Shaping an antibody interface on the LIN28B cold-shock domain

The target was the cold-shock domain of human protein lin-28 homolog B (LIN28B): RGTGHCKWFNVRMGFGFISMINREGSPLDIPVDVFVHQSKLFMEGFRSLKEGEPVEFTFKKSSKGLESIRVTGP

The starting binder was an antibody Fv: VH: QVQLVQSGAEVKKPGASVKVSCKASGYDFLKYAMHWVRQAPGQGLEWMGYIIAFTGLTKYNEKFKGKATMTSDTSASTAYMELSSLRSDDTAVYYCARQSSYGSDSLGYWGQGTTVTVSS VL: DIVMTQSPSTLSASVGDRVTITCKASQSVSNYLAWYQQKPGKAPKLLISDATNLQSGVPSRFSGSGSGTEFTLTISSLQPDDFATYFCQQDNNLPFTFGQGTKLEIK

Predicted complex (target, then binder):
């Protein structure tokens, strides 16, 4: 589980990256990028993110990096 | 610096298939989509689709569904496009292209193009 | 699909001329419009993104304007290097359609 903010999200392609700043309740010295697809956004309204939007999320480690499983607002 | 280097020209007979490669360098391949654009001789540009390198997820222009298959090999930073059941009207130059920035879908970086010629 | 219609299809002009190419969308694309230059045997080159944003390394004689459904590429003083084919492309809605192109020829 992590918290951070939307680094960028391309609404037209439906994917982006989150900058994780806290991991398992601990602040990170260097933010870690986490992939997000629009299908993993669990929010009211449209499934998109704005740059800088604060988020809470769960994620998994894959062979390609960290990938969001469930993303919500704070 | 971003570079996209495509495989060489191909001459094929009708009914065959061809796989064009696009090797990327100078950026994090996993953080971008790779687009494919076609240009028939003397014609304009046609957007074919993209692949998201991180997931392998694809979006196709409906015109090219069933004709084109886009894949990638993330360990080699290489995107591929396969054209199946080639016909003479598949003769074209095929470009790979990357978006100019994360938030822009304009195509700022282009491969040199791969000419595919289909003739009997 | 959003249809992008360029005019003119062919434009003859002389070095030093001011030239204007227009691109019309069948529905609003906001400011999500790009302009490309293509020379024979070469890949397209992005000139302008988001209707007005001149790309790095592109001469300042190129400018873009417009929003919604109507867009213009202007070359203020035509140079020999500018004889090429120009394409607009909308990137508001999938599929990201191109205009049919405008060939700029030497008079």
């Amino acid at each position: 589980r992590g918290t951070g903010h939307c680094k960028w999200f391309n609404v037209r392609m439906g994917f982006g990256f989150i900058s994780m700043i806290n991991r398992e309740g601990s602040p990170l010295d260097i933010p870690v990028d986490v992939f997000v697809h629009q299908s993993k956004l669990f929010m009211e309204g449209f499934r998109s993110l704005k740059e800088g939007e604060p988020v809470e999320f769960t994620f998994k480690k894959s062979s390609k990096g960290l990938e969001s499983i469930r993303v919500t607002g704070p | 610096q971003v570079q996209l280097v495509q495989s060489g020209a191909e001459v094929k007979k009708p009914g065959a298939s061809v796989k064009v490669s696009c090797k990327a360098s100078g950026y994090d391949f996993l953080k971008y989509a790779m687009h494919w654009v076609r240009q028939a001789p003397g014609q304009g540009l046609e957007w074919m689709g993209y692949i998201i390198a991180f997931t392998g997820l694809t979006k196709y222009n409906e015109k090219f569904k069933g004709k084109a298959t886009m894949t990638s090999d993330t360990s080699a930073s290489t995107a591929y496009m396969e054209l199946s059941s080639l016909r003479s009207d598949d003769t074209a130059v095929y470009y790979c292209a990357r978006q100019s920035s994360y938030g822009s879908d304009s195509l700022g970086y282009w491969g040199q193009g791969t000419t595919v010629t289909v003739s009997s | 699909d959003i249809v992008m219609t360029q005019s003119p299809s062919t434009l003859s002009a002389s070095v030093g001329d001011r030239v204007t190419i227009t691109c019309k969308a069948s529905q609003s694309v906001s400011n999500y419009l790009a302009w490309y230059q293509q020379k024979p045997g070469k890949a397209p080159k992005l000139l302008i993104s988001d209707a007005t944003n001149l790309q790095s390394g592109v001469p300042s004689r190129f400018s873009g304007s417009g929003s919604g459904t109507e867009f213009t590429l202007t070359i203020s003083s035509l140079q020999p290097d500018d004889f090429a084919t120009y394409f607009c492309q909308q990137d508001n809605n999938l599929p990201f359609t191109f205009g049919q192109g405008t060939k700029l020829e030497i008079k």

The site combined aromatic residues on the target's strands (Trp8, Phe15, Phe17, Phe35 and His37) with loops carrying Arg12, Met13 and Lys64. At the start, VH Ile52 and VH Phe54 in CDR-H2 lay against the phenylalanines. In CDR-H3, VH Tyr102 met Trp8, and VH Asp105 engaged Asn10 and Arg12. The light chain's contacts centered on Arg12.

Binder residues are labeled VH or VL throughout, and unlabeled residues belong to the target. Numbering runs sequentially along each chain. All structures and outcomes here were computed, and none was measured.

1. The model said that VH Lys31Asn with VL Tyr32Asp/Asn92Phe weakened the interface. In the starting design, which remained the incumbent, VH Lys31 in CDR-H1 lay against Phe17 and formed a salt bridge with Asp33, despite the like charge of nearby Lys7. VL Tyr32 rested against Arg12. Losing those side chains may have mattered, but the variant could not be placed reliably, so its new contacts were unknown.

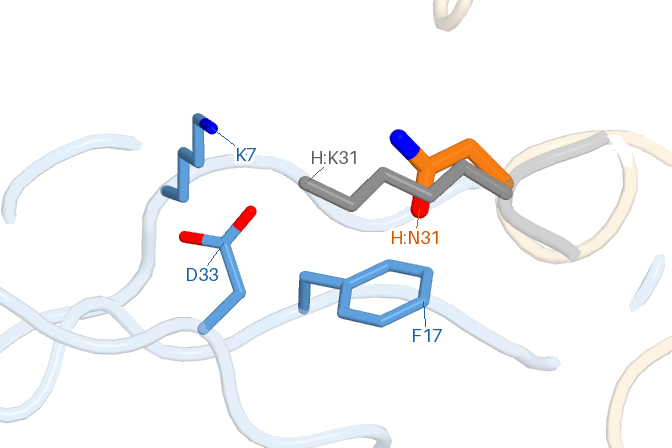
VH Lys31Asn is shown near Lys7, Phe17 and Asp33, with the old side chain gray, the new one orange and target residues blue. These views use one predicted model apiece and draw its polar contacts as dashes; the discussion ignores those that don't recur across predictions.

2. Introducing VH Gly56Glu/Asp105Trp with VL Tyr32Asp lowered the predicted affinity. VH Asp105 had hydrogen-bonded to Asn10 and paired with the charge of Arg12, a pairing that bulky, neutral tryptophan cannot supply. The VL Tyr32 ring beside Arg12 was also removed. No dependable structure emerged to show which loss counted.

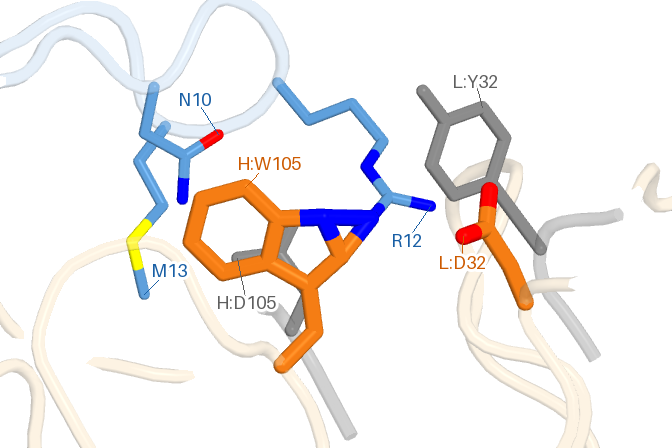
VH Asp105Trp and VL Tyr32Asp are shown with Asn10, Arg12 and Met13.

3. With VH Gln99Arg/Gly103Asp and VL Asn92Tyr, engagement was expected to be impaired. VH Gln99 had grazed Asn10, Met13 and Phe15, while VH Gly103 made a backbone hydrogen bond to Arg12. Two larger, charged residues may have fitted poorly in CDR-H3, though the modeled complex was too uncertain to confirm it.

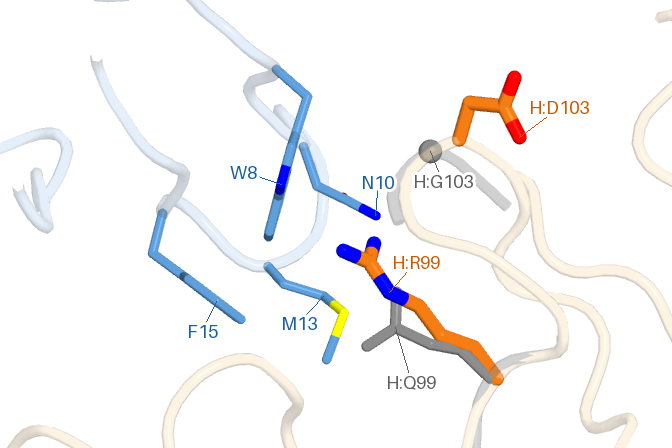
VH Gln99Arg/Gly103Asp is shown with Trp8, Asn10, Met13 and Phe15.

4. Between the incumbent and the variant carrying VH Phe54Met/Asp105Asn and VL Asn31Lys/Leu94Val, neither was the clearly better predicted binder. VH Met54 still reached Phe35 but lost the ring's contact with Phe17. VH Asn105 kept the Asn10 hydrogen bond and touched Met13, while the Arg12 salt bridge passed to VL Asp91. Neither new VL residue made steady contact. Gains and losses may have canceled, and the incumbent stayed.

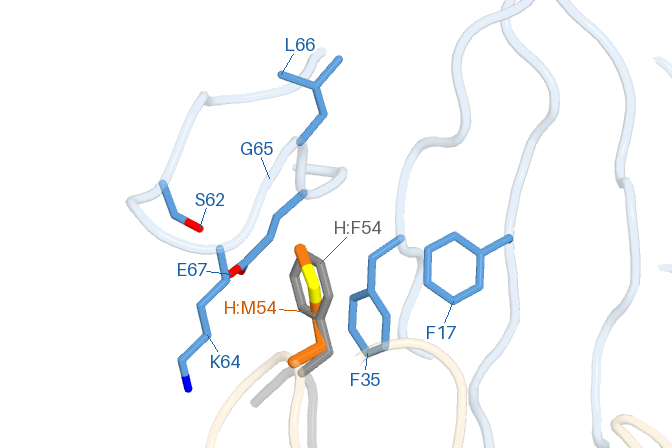
VH Phe54Met is shown with target residues including Phe17, Phe35, Lys64 and Glu67.

5. According to the model, VH Gly103Thr/Asp105Asn with VL Asn92Leu greatly strengthened the interface. VH Thr103 retained the backbone hydrogen bond to Arg12 and added a small side chain against Trp8, which VH Lys31 now touched too. VH Asn105 again met Asn10 and Met13 as VL Asp91 took over the Arg12 salt bridge. VL Leu92 only brushed Arg12. Better packing around Trp8 and Met13 was a plausible cause, although no change was isolated. This variant became the incumbent.

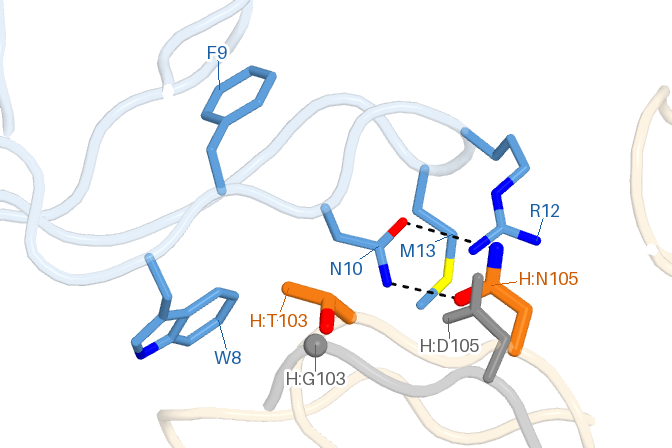
VH Gly103Thr/Asp105Asn is shown with Trp8, Phe9, Asn10, Arg12 and Met13.

6. Introducing VH Lys31Ser/Ser104Asn with VL Asp91Tyr kept the predicted affinity about level, so the incumbent stood. VH Ser31 gave up the salt bridge to Asp33, VL Tyr91 gave up the one to Arg12, and VH Asn104 made no lasting contact. VH Thr103 lost its backbone hydrogen bond to Arg12, but VL Leu92 gained one and settled against that residue, perhaps compensating. Neither salt bridge appeared indispensable.

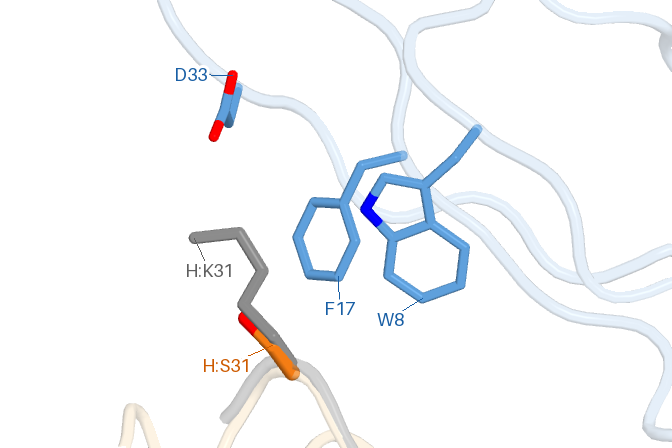
VH Lys31Ser is shown with Trp8, Phe17 and Asp33.

7. Once the binder took on VH Thr55Leu/Thr103Met and VL Leu92Gln, its predicted engagement was impaired. The larger side chains reached farther, VH Leu55 to His37 and VH Met103 to Phe9, while VL Gln92 remained marginal. However, VL Asp91 lost its salt bridge, and VH Lys31 again sat near Lys7. Poorer charge pairing may have outweighed the added packing, but the contacts gave no firm explanation.

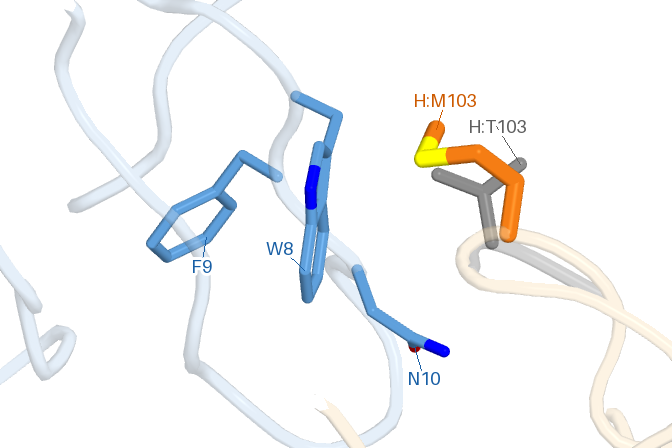
VH Thr103Met is shown with Trp8, Phe9 and Asn10.

8. Of the incumbent and the variant with VH Gln99Asn and VL Leu92Asn/Leu94Val, the better predicted binder was the variant. The shorter VH Asn99 drew back from Met13, VL Asn92 skimmed Arg12 as the leucine had, and VL Val94 made no steady contact. These contacts did not explain the gain. All three changes were carried forward.

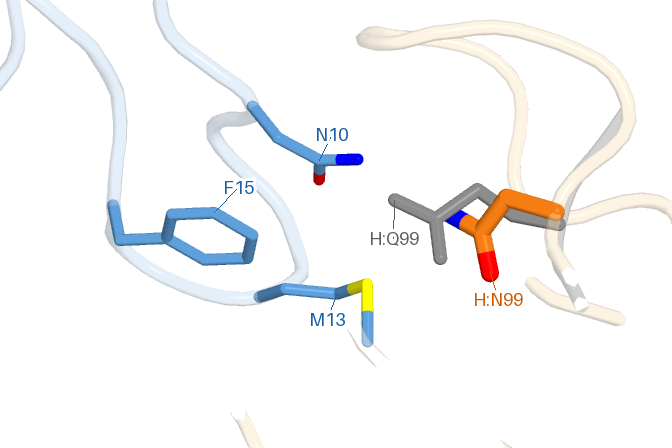
VH Gln99Asn is shown with Asn10, Met13 and Phe15.

9. The model said that VH Lys31Ser/Thr55Ser/Gly56Asp with VL Asn92Leu strengthened the interface. VH Asp56 formed a salt bridge with Lys64 where glycine had made no steady contact, and VH Ala53 gained a backbone hydrogen bond to the same lysine. VH Ser55 stayed against Phe35, and VL Leu92 now lay along Arg12. A closer hold on both basic residues may have outweighed losing the contacts of VH Lys31 with Trp8, Phe17 and Asp33. This variant became the incumbent.

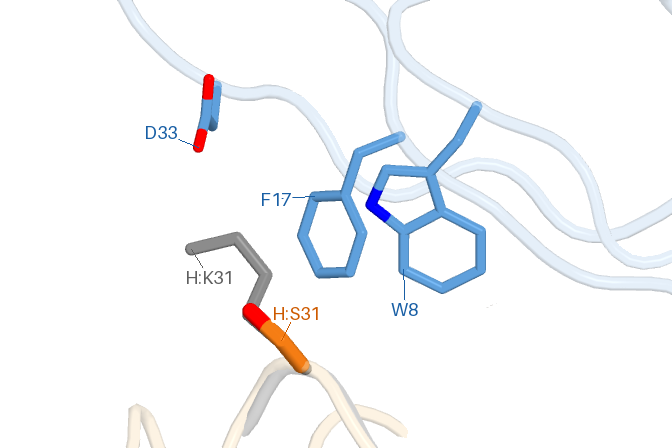
VH Lys31Ser is shown beside Trp8, Phe17 and Asp33.

10. Introducing VH Ser31Gln/Tyr102Pro/Asn105Asp with VL Leu92Asp lowered the computed affinity. This happened although VH Gln31 added hydrogen bonds to Trp8 and Asp33, and VH Pro102 kept the tyrosine's partners, Trp8 and Asn10. VH Asp105 regained a salt bridge to Arg12, but VL Asp91 lost its own, and VL Asp92 scarcely reached the arginine. Acids may have been oversupplied there, or proline may have been a poor substitute for an aromatic ring.

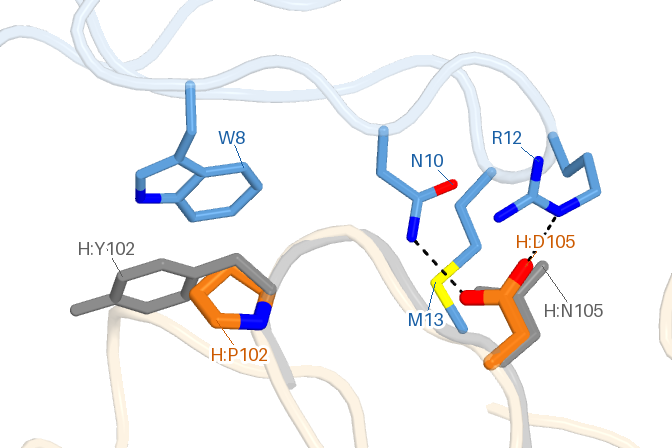
VH Tyr102Pro/Asn105Asp is shown with Trp8, Asn10, Arg12 and Met13.

11. With VH Phe54Met/Asp56Gly and VL Leu92Asn, engagement was expected to suffer. VH Met54 held on to Phe17 and Phe35 but no longer reached Leu66 or Glu67. VH Gly56 could not form the Lys64 salt bridge, and VL Asn92 lost the leucine's close contact with Arg12. Since methionine had been tolerated in variant 4, the combined losses seemed a likelier cause than that change alone.

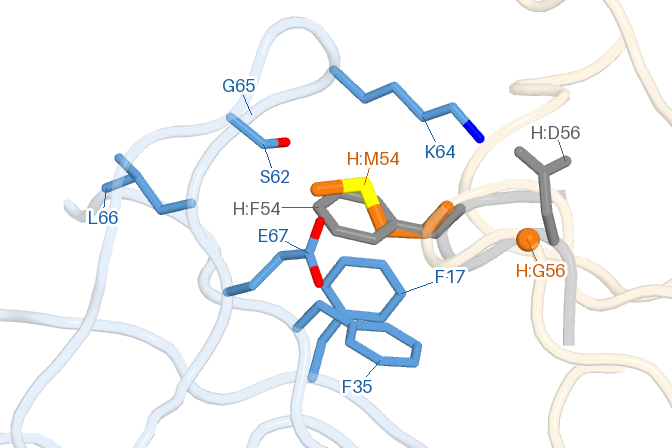
VH Phe54Met/Asp56Gly is shown with target residues including Phe17, Phe35, Lys64, Leu66 and Glu67.

12. Between the incumbent and the VH Ile52Tyr/Phe54Leu/Thr103Asn variant, the better predicted binder was by far the incumbent. VH Ile52 and VH Phe54 had together covered Phe15, Phe17 and Phe35, while VH Thr103 made a backbone hydrogen bond to Arg12. Enlarging one CDR-H2 side chain and shrinking the other may have spoiled the fit, but there was no trustworthy structure to inspect.

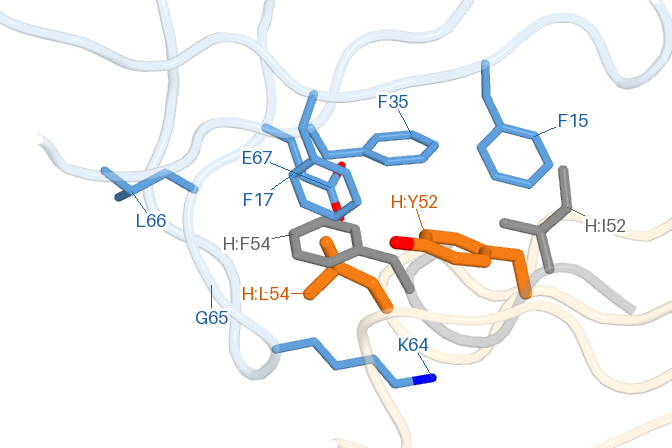
VH Ile52Tyr/Phe54Leu is shown with Phe15, Phe17, Phe35 and the stretch from Lys64 to Glu67.

13. In the model, VH Ser31Arg/Ala53Ile/Asp56Gly left the interface about as strong as before. Lys64 lost both its backbone hydrogen bond with VH Ala53 and its salt bridge with VH Asp56. Meanwhile, the long, positive VH Arg31 lay against Phe17 and paired with Asp33, much as the original lysine had. One charge pair may have replaced another, and the incumbent was retained.

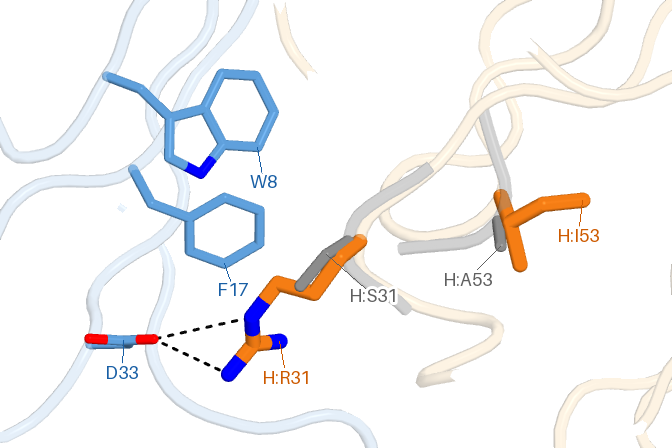
VH Ser31Arg/Ala53Ile is shown with Trp8, Phe17 and Asp33.

14. Introducing VH Ala53Ile/Asp56Gly/Tyr102Pro/Asn105Asp reduced the predicted affinity. The same bonds to Lys64 disappeared, this time without VH Arg31 to offset them. VH Pro102 still met Trp8 and Asn10, and VH Asp105 added a salt bridge to Arg12, but VL Leu92 lost its packing there. As in variant 10, the two CDR-H3 changes came together, so their effects could not be separated.

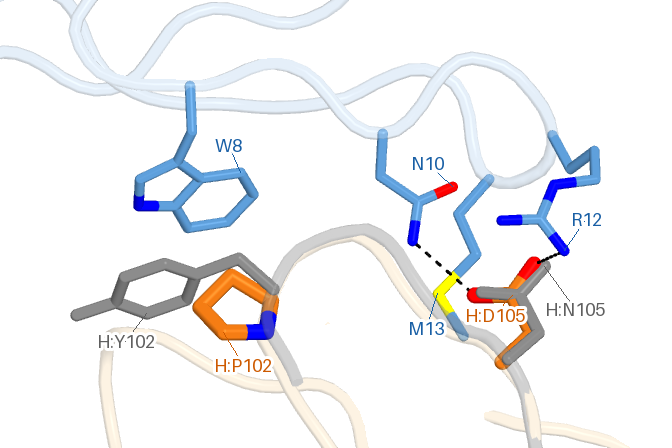
VH Tyr102Pro/Asn105Asp is shown beside Trp8, Asn10, Arg12 and Met13.

15. When the binder took on VH Asp56Arg/Tyr102Met/Thr103Tyr, its predicted engagement was severely impaired. Arginine put a positive charge where VH Asp56 had paired with Lys64, inviting repulsion. CDR-H3 also lost the VH Tyr102 ring beside Trp8 and gained a bulky one in place of VH Thr103. Any of these could have hurt, and the variant's position on the target was too uncertain to tell.

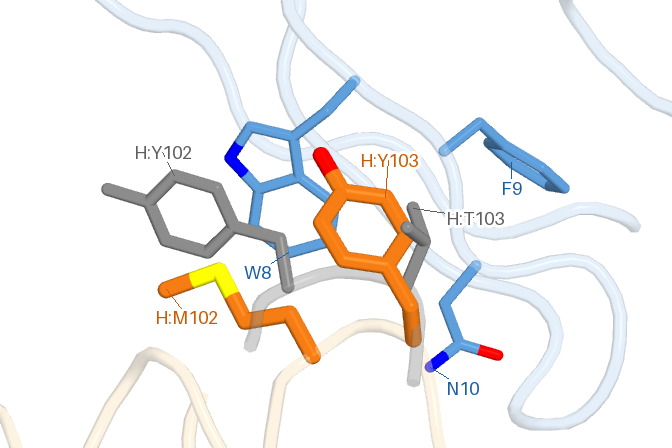
VH Tyr102Met/Thr103Tyr is shown with Trp8, Phe9 and Asn10.

The best design overall was variant 9: VH: QVQLVQSGAEVKKPGASVKVSCKASGYDFLSYAMHWVRQAPGQGLEWMGYIIAFSDLTKYNEKFKGKATMTSDTSASTAYMELSSLRSDDTAVYYCARNSSYTSNSLGYWGQGTTVTVSS VL: DIVMTQSPSTLSASVGDRVTITCKASQSVSNYLAWYQQKPGKAPKLLISDATNLQSGVPSRFSGSGSGTEFTLTISSLQPDDFATYFCQQDLNVPFTFGQGTKLEIK

It carried VH Lys31Ser/Thr55Ser/Gly56Asp/Gln99Asn/Gly103Thr/Asp105Asn and VL Asn92Leu/Leu94Val. Its interface was modeled with confidence, and it was predicted to bind far better than the starting design.

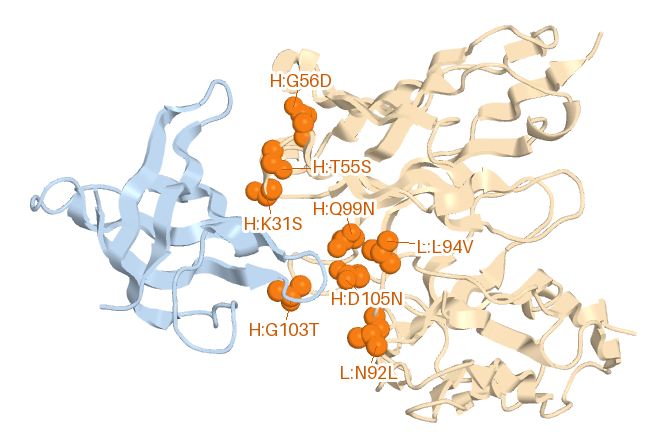
The final complex is shown with the target pale blue, the binder pale orange and the side chains that differ from the start as orange spheres.

For this target, the predictions favored a hydrophobic CDR-H2 over the aromatic face: VH Ile52 against Phe15 and Phe35, VH Phe54 spanning Phe17, Phe35 and Lys64 through Glu67, and VH Leu57 against His37. Beside these, they favored a small residue at VH 55 and aspartate at VH 56 to meet Lys64. A design that instead paired VH Arg31 with Asp33 fared about as well.

Around Trp8, Asn10, Arg12 and Met13, the favored combination was tyrosine at VH 102, compact threonine at VH 103 and neutral, hydrogen-bonding asparagine at VH 105. VL Tyr32, VL Asp91 and VL Leu92 supplied Arg12 with a ring, a countercharge and a nonpolar surface.

The predictions disfavored variants that reshaped VH 52 and VH 54 together, put a positive charge at VH 56, replaced VH Tyr102, went larger than threonine at VH 103, or placed aspartate at VL 32 or VL 92. Every variant combined several changes, so these preferences were firmer for the combinations than for any single residue.